Researcher: The target is a DUF1499 domain-containing protein: MSACAGTQVPPYGIREGELPPCADARTCLSSHPDEREVAQADVLEYDGTRREGRSALAAVIQGFPGARIVSSHRTYLRVEFTGSVFREGDEFYFQSETMVDEVEFYFPPQRNIIHVRAAARAGPIDRDRGRDRFRALQTLIREYQDRSGQSSLRL

The starting design is a 69-residue minibinder: MDLSELPPRERRKFLAKKRLSDALNMISDYLDDVKNPNKPGPITEADRQEFRDNIRKAIVAARLVAALD

Predicted complex (target, then binder):
């Protein structure tokens, strides 16, 4: 067993208010800046309370092809995604693949953002696949909140 | 619901009640999280500050609800 937690990054969870850092930019996409002040992904955004944002993301993931929630908490979700999604015009297309991406979502307090961290279960992550999935999720969160009236854009 | 379709007084009352409910829900969620043995990480000072802010928001919203009733 490891005697020093400070020298080994836990695979999942929240430490010091952040998702675990990426050991290598090829193996992981994170919205947290690395030691060079570079983030490999953008945060997601939502309107309303953190509870409303969490509900929106969970609802979107429940309808997302190939997604399986493996850990669920009011400030955190971990999800397995099998396959890819991309957008052409107004439609999303799902492409089934055998690789699984493990994705963590963290809702920090007092901010209307969601930090993300994606890593392939084995080998390097396809960065375009990962970023395209985040863009699709962002669009779906926005659409969900508009339909549900959770947005406060009108005051 | 489209809030712009309500009379101004009713719109204000609806928003005050929503703010009260939101703040109370956030308070309850924090308290549940504190006792949750399976949380993904420890409660941070930022979480505690958000909790305190929601208590203040709940008090303010409750006074407004009472004033509009």

How does it sit?

Modeller: Every structure and binding effect here is computed, not measured. On the binder's first helix, Lys18, Asp29 and Asp33 form salt bridges with target Glu52, Arg51 and Arg74, respectively. The following loop sets Pro40 against target Ile14, and the second helix meets target Arg50, Pro109 and Gln110.

Researcher: The first step takes binder glutamine 49 to asparagine. Gln49 rests against target Gln110.

Modeller: Computed binding is essentially unchanged, so the start remains the working design. The shorter amide only grazes Gln110, suggesting this contact matters little.

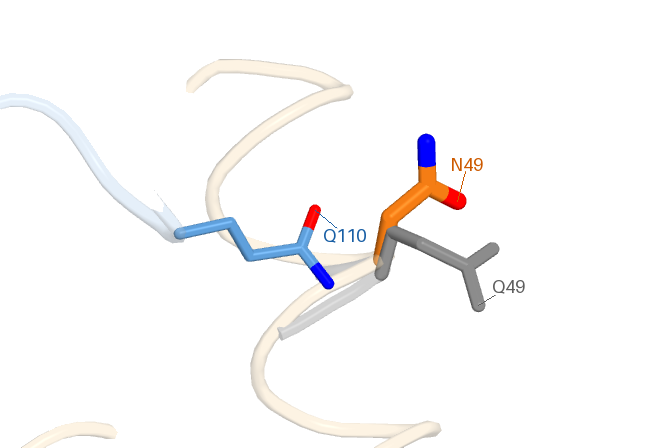
Glutamine 49 to asparagine beside target Gln110, with the old side chain gray, the new orange and target residues blue. Throughout, dashed lines are the polar contacts of just the one model drawn; the discussion ignores those that don't recur across predictions.

Researcher: What about methionine 26 to glutamine with asparagine 36 to leucine? Met26 lies against target Thr49, and Asn36 brushes target His73.

Modeller: That is a much poorer predicted binder, with no reliable placement on the target. Either mutation could be responsible.

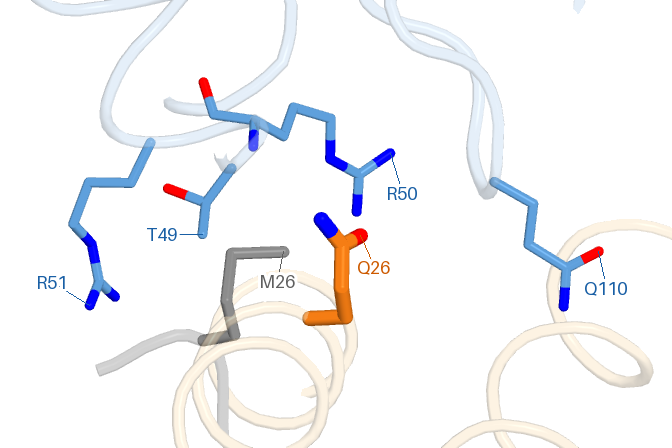
Methionine 26 to glutamine near target Thr49, Arg50 and Arg51.

Researcher: Next, tyrosine 30 to valine and alanine 46 to tyrosine. Tyr30 skims target Arg74, while Ala46 sits on target Pro109.

Modeller: Computed binding goes down sharply, and the pose is uncertain. A large ring may not fit where alanine does, though losing Tyr30 could also matter.

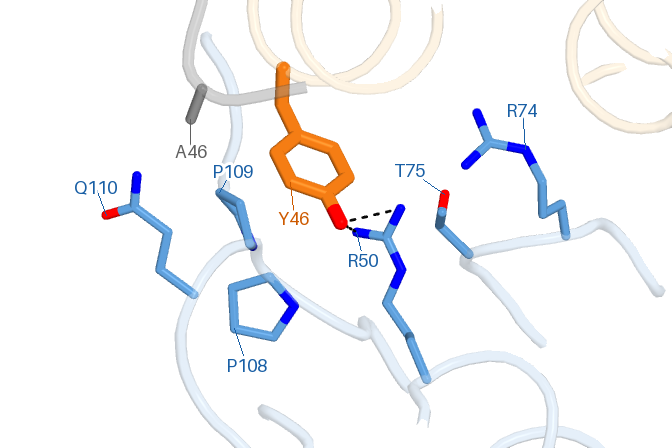
Alanine 46 to tyrosine near target Pro109 and Gln110.

Researcher: And methionine 26 to glutamate with aspartate 47 to glutamate? Met26 contacts target Thr49, and Asp47 pairs with target Arg50.

Modeller: This is a better predicted binder and becomes the working design. Glu26 lightly touches target Thr49, Arg50, Arg51 and Arg74. Glu47 trades the salt bridge for contact with target Pro109, from which binder Ala46 eases away. An added acid among arginines plausibly helps, but neither mutation is isolated.

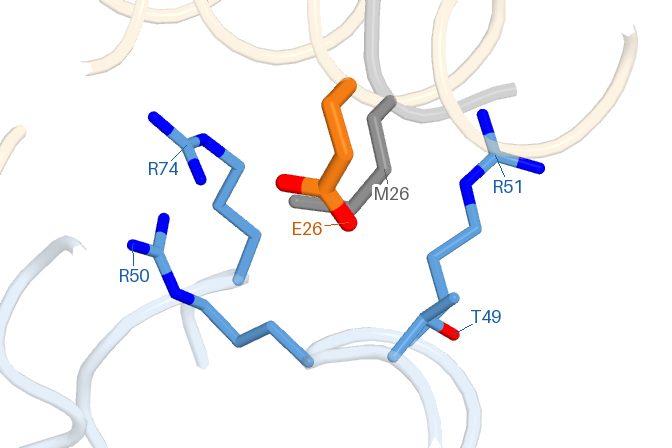
Methionine 26 to glutamate among target Thr49, Arg50, Arg51 and Arg74.

Researcher: Now aspartate 33 to tyrosine and glutamate 50 to phenylalanine. Asp33 bonds with target His73 and Arg74, and Glu50 with target Arg50 and the Gln110 backbone.

Modeller: Computed binding holds about level, so neither is kept. Tyr33 grazes target Ile14 and Thr75, while Phe50 lies against target Arg50, Pro109 and Gln110. New bonds from binder Asn25 to Arg51 and binder Glu47 to Arg50 may offset the lost salt bridges.

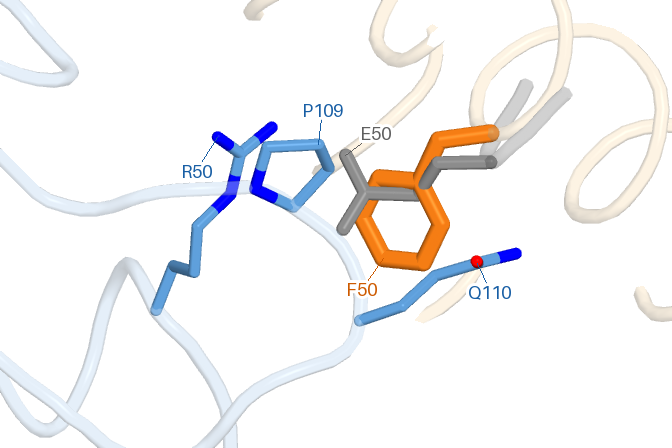
Glutamate 50 to phenylalanine beside target Arg50, Pro109 and Gln110.

Researcher: How about glutamate 26 to arginine with alanine 46 to serine? Glu26 borders the target's arginines, and Ala46 skims target Pro109 and Gln110.

Modeller: The pair is expected to reduce affinity greatly, and no dependable pose emerges. Repulsion between Arg26 and those arginines is a likely contributor.

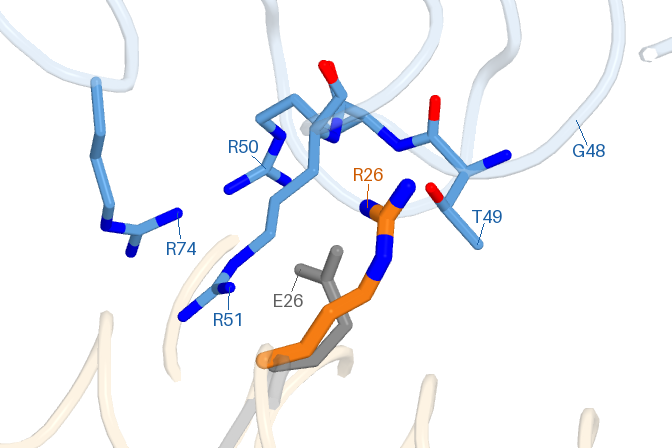
Glutamate 26 to arginine, overlaid on the earlier pose near target Arg50, Arg51 and Arg74.

Researcher: Then lysine 18 to glutamine and proline 40 to leucine? Lys18 meets target Glu52 and Leu153. Pro40 nestles against target Ile14, His73 and Tyr76, with a backbone hydrogen bond to Ile14.

Modeller: Computed binding goes down steeply, leaving the placement unclear. Losing either the charge pair or proline's rigid ring might explain it.

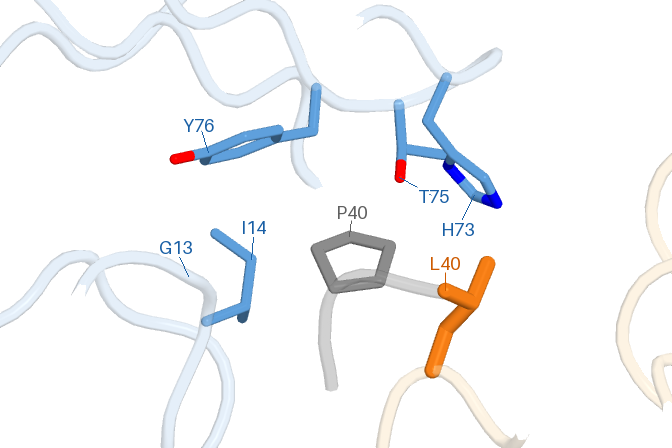
Proline 40 to leucine, overlaid on the earlier pose near target Ile14, His73 and Tyr76.

Researcher: The next step is phenylalanine 14 to tyrosine with glutamate 26 to tryptophan. Phe14 grazes target Leu153, and Glu26 the arginine patch.

Modeller: It is a far poorer predicted binder, without a trustworthy pose. Tryptophan's bulk and lack of charge may suit that patch badly, though Tyr14 could contribute.

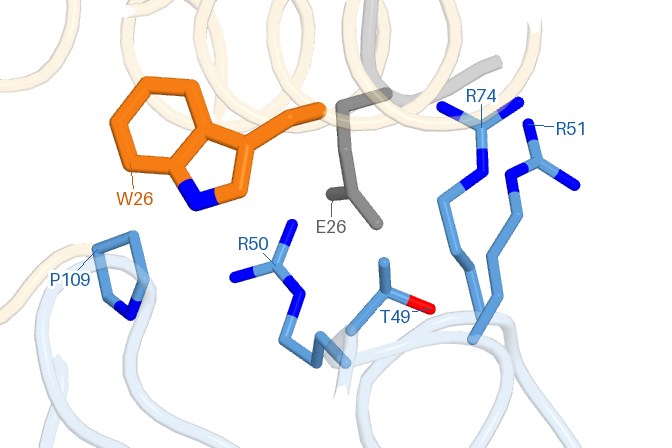
Glutamate 26 to tryptophan near target Thr49, Arg50, Arg51 and Arg74.

Researcher: What of aspartate 29 to arginine and aspartate 53 to asparagine? Asp29 pairs with target Arg51 and contacts Arg74, while Asp53 hydrogen-bonds to target Gln110.

Modeller: Together they are expected to reduce affinity severely, and the binder's position is unresolved. Arg29 would turn an attraction into a repulsion, making it the likelier cause.

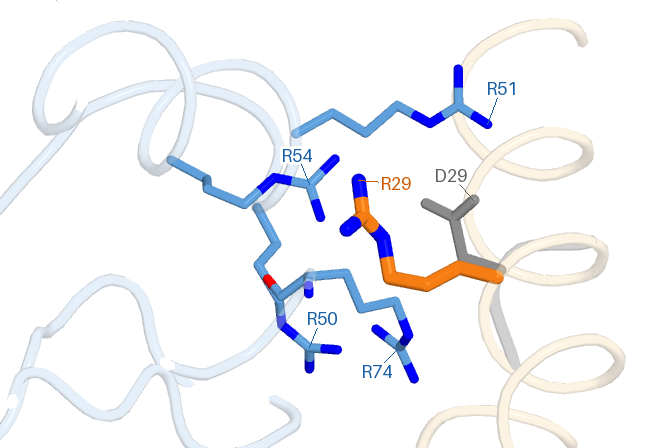
Aspartate 29 to arginine, overlaid on the earlier pose near target Arg51 and Arg74.

Researcher: And phenylalanine 14 to leucine with proline 40 to arginine? Phe14 brushes target Leu153, and Pro40 sits against target Ile14, His73 and Tyr76.

Modeller: Computed binding goes far down, with no convincing pose. A long, charged side chain may be a poor substitute for the compact ring, but Leu14 confounds the comparison.

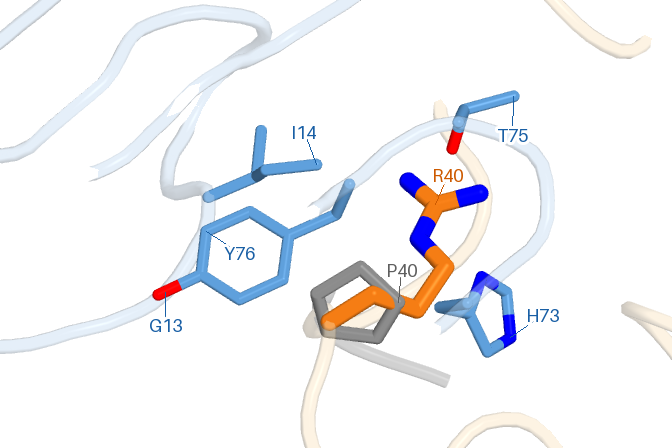
Proline 40 to arginine near target Ile14, His73 and Tyr76.

Researcher: What does alanine 46 to valine do alone? Ala46 lightly touches target Pro109 and Gln110.

Modeller: It gives a poorer predicted binder, even though Val46 presses against Pro109. Space may be tight, and valine's branched side chain also suits helices less well.

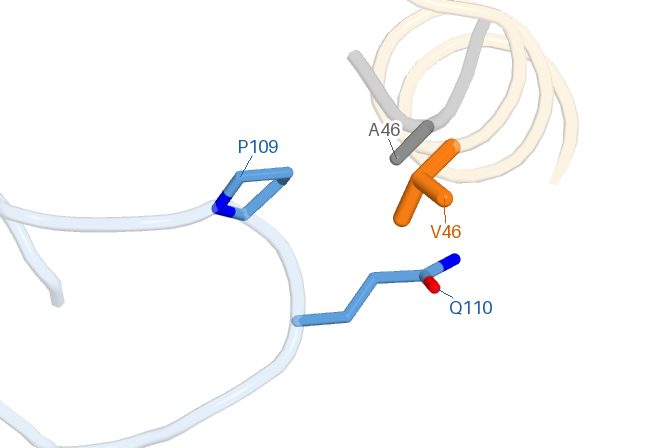
Alanine 46 to valine beside target Pro109 and Gln110.

Researcher: Next, glutamate 47 to arginine and aspartate 53 to alanine. Glu47 leans on target Pro109, and Asp53 bonds to target Gln110.

Modeller: A large fall in affinity is expected, and the pose is undetermined. Arg47 brings positive charge toward target Arg50 and Arg74, and alanine cannot keep the hydrogen bond. Both may cost something.

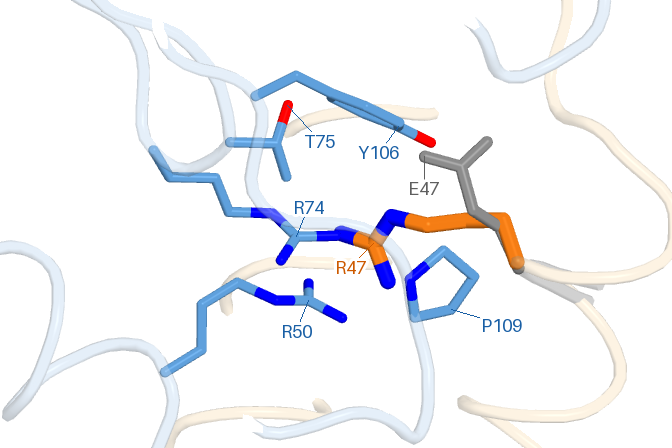
Glutamate 47 to arginine, overlaid on the earlier pose near target Arg50, Arg74 and Pro109.

Researcher: How does proline 40 to asparagine fare? Pro40 has its backbone bond to target Ile14 and also touches His73 and Tyr76.

Modeller: Computed binding goes down. Asn40 still touches Ile14 but loses the bond and both aromatic neighbours. Proline probably shapes the loop as well as filling this spot.

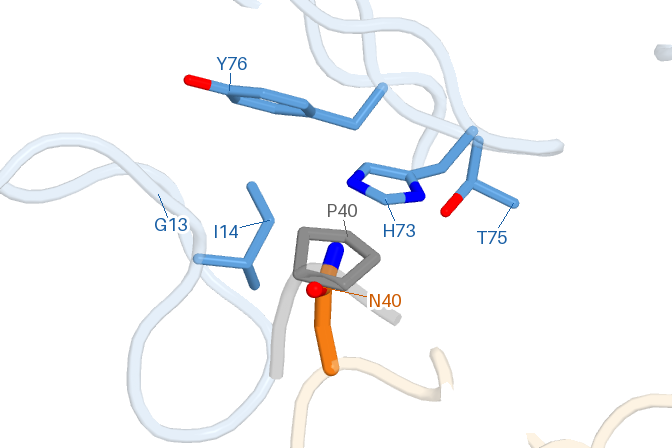
Proline 40 to asparagine beside target Ile14, His73 and Tyr76.

Researcher: Now lysine 18 to arginine with proline 42 to valine. Lys18 engages target Glu52 and Leu153, and Pro42 skims target Ile14.

Modeller: This is expected to reduce affinity. Arg18 keeps the salt bridge but loses Leu153, and Val42 makes no lasting target contact. The lost packing or a looser loop could be responsible.

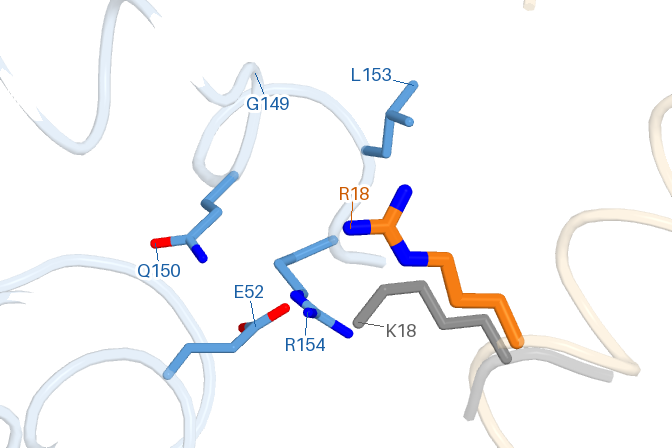
Lysine 18 to arginine near target Glu52 and Leu153.

Researcher: And glutamate 47 to aspartate with phenylalanine 51 to histidine? Glu47 rests on target Pro109, while binder Phe51 has no regular target partner.

Modeller: That is a much better predicted binder, and the new working design. The restored Asp47 only grazes Pro109, and His51 also stays off the target. Binder Glu26 and Ala46 now settle against target Thr49 and Pro109, respectively. The helices may seat differently, but the contacts don't reveal which mutation helps.

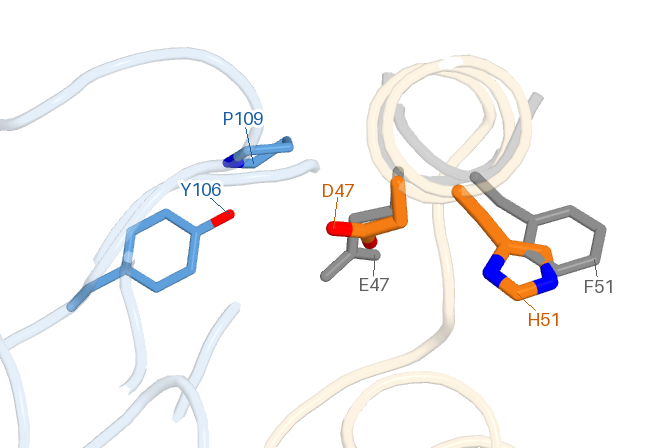
Glutamate 47 to aspartate and phenylalanine 51 to histidine, with target Tyr106 and Pro109.

Researcher: What about lysine 39 to arginine? Lys39 brushes target His73.

Modeller: It is expected to enhance affinity and joins the working design. Arg39 has no persistent target contact, so its contacts don't explain the gain.

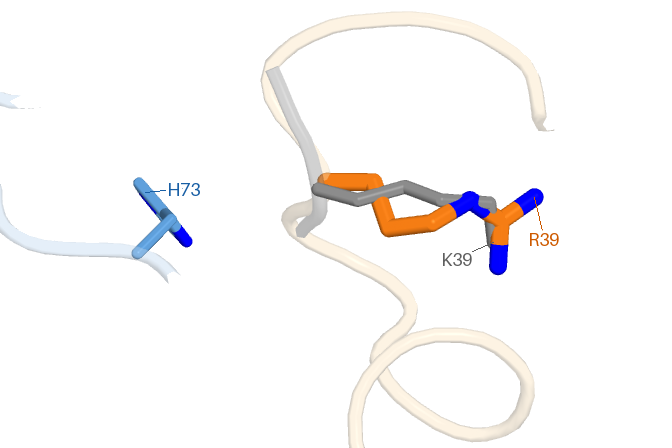
Lysine 39 to arginine, with target His73.

Researcher: Then glutamate 26 to lysine and glycine 41 to valine? Glu26 now pairs with target Arg50 and hydrogen-bonds to Thr49 and the Arg51 backbone. Gly41 skims target Ile14.

Modeller: Computed binding goes down heavily, and the placement is unreliable. Lysine reverses the charge facing Arg50, and valine may strain the loop.

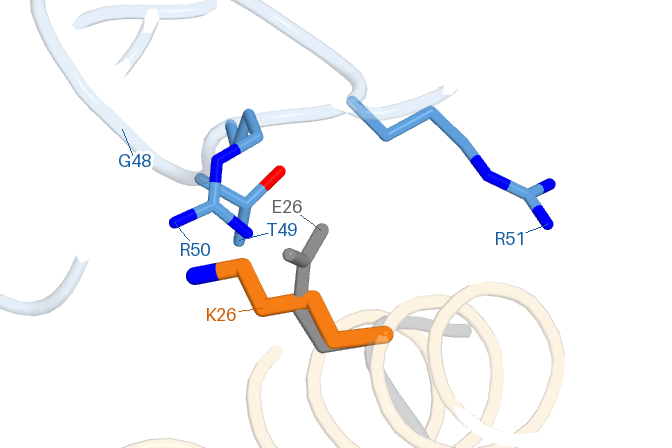
Glutamate 26 to lysine, overlaid on the earlier pose near target Thr49, Arg50 and Arg51.

Researcher: And aspartate 2 to lysine with glutamate 26 to aspartate? Asp2 grazes target Leu155, and Glu26 bonds with target Thr49, Arg50 and Arg51.

Modeller: This is a far poorer predicted binder. Lys2 brushes target Leu153 and Arg154, while Asp26 holds no steady contact. Binder Asn36, Ala46 and Asp47 also lose their hold on target His73, Pro109 and Arg74. Aspartate is probably too short despite its charge, although Lys2 may contribute.

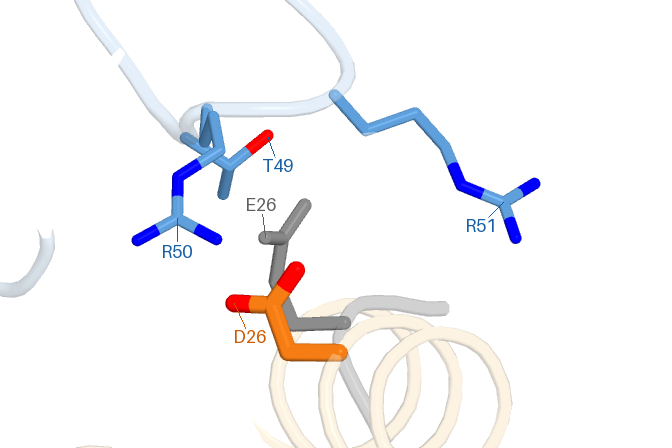
Glutamate 26 to aspartate near target Thr49, Arg50 and Arg51.

Researcher: Which design is best overall?

Modeller: The one carrying methionine 26 to glutamate, lysine 39 to arginine and phenylalanine 51 to histidine: MDLSELPPRERRKFLAKKRLSDALNEISDYLDDVKNPNRPGPITEADRQEHRDNIRKAIVAARLVAALD

It is a much better predicted binder than the start, with a confidently modelled interface.

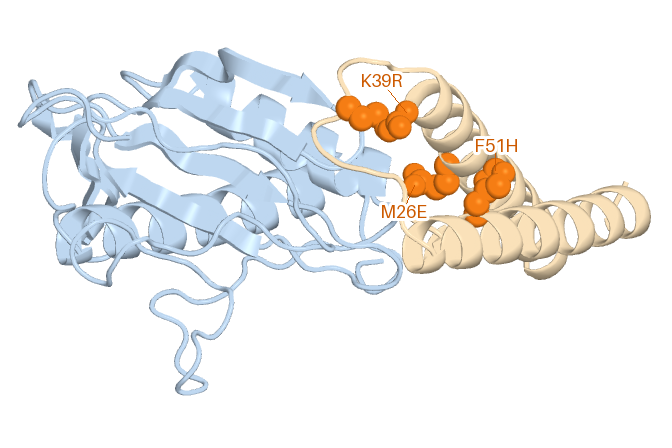
The final complex, target pale blue and binder pale orange, with side chains that differ from the start as orange spheres.

Researcher: So what does this target want from a binder?

Modeller: The predictions favor acids facing its arginines: binder Glu26 reaching Arg50, Asp29 at Arg51, and Asp47 near Arg74. Binder Asp33 and Glu50 also form salt bridges there, though replacing both with aromatics is tolerated. The best design keeps Lys18 opposite target Glu52 and Asp53 bonded to target Gln110, and includes Arg39 and His51, whose roles remain unexplained.

Single mutations support a rigid proline at binder position 40, against target Ile14, His73 and Tyr76, and a small alanine at 46, against target Pro109. Paired mutations give less certain evidence, but argue against positive charge at 26, 29 or 47, and against a bulky or shortened side chain at 26.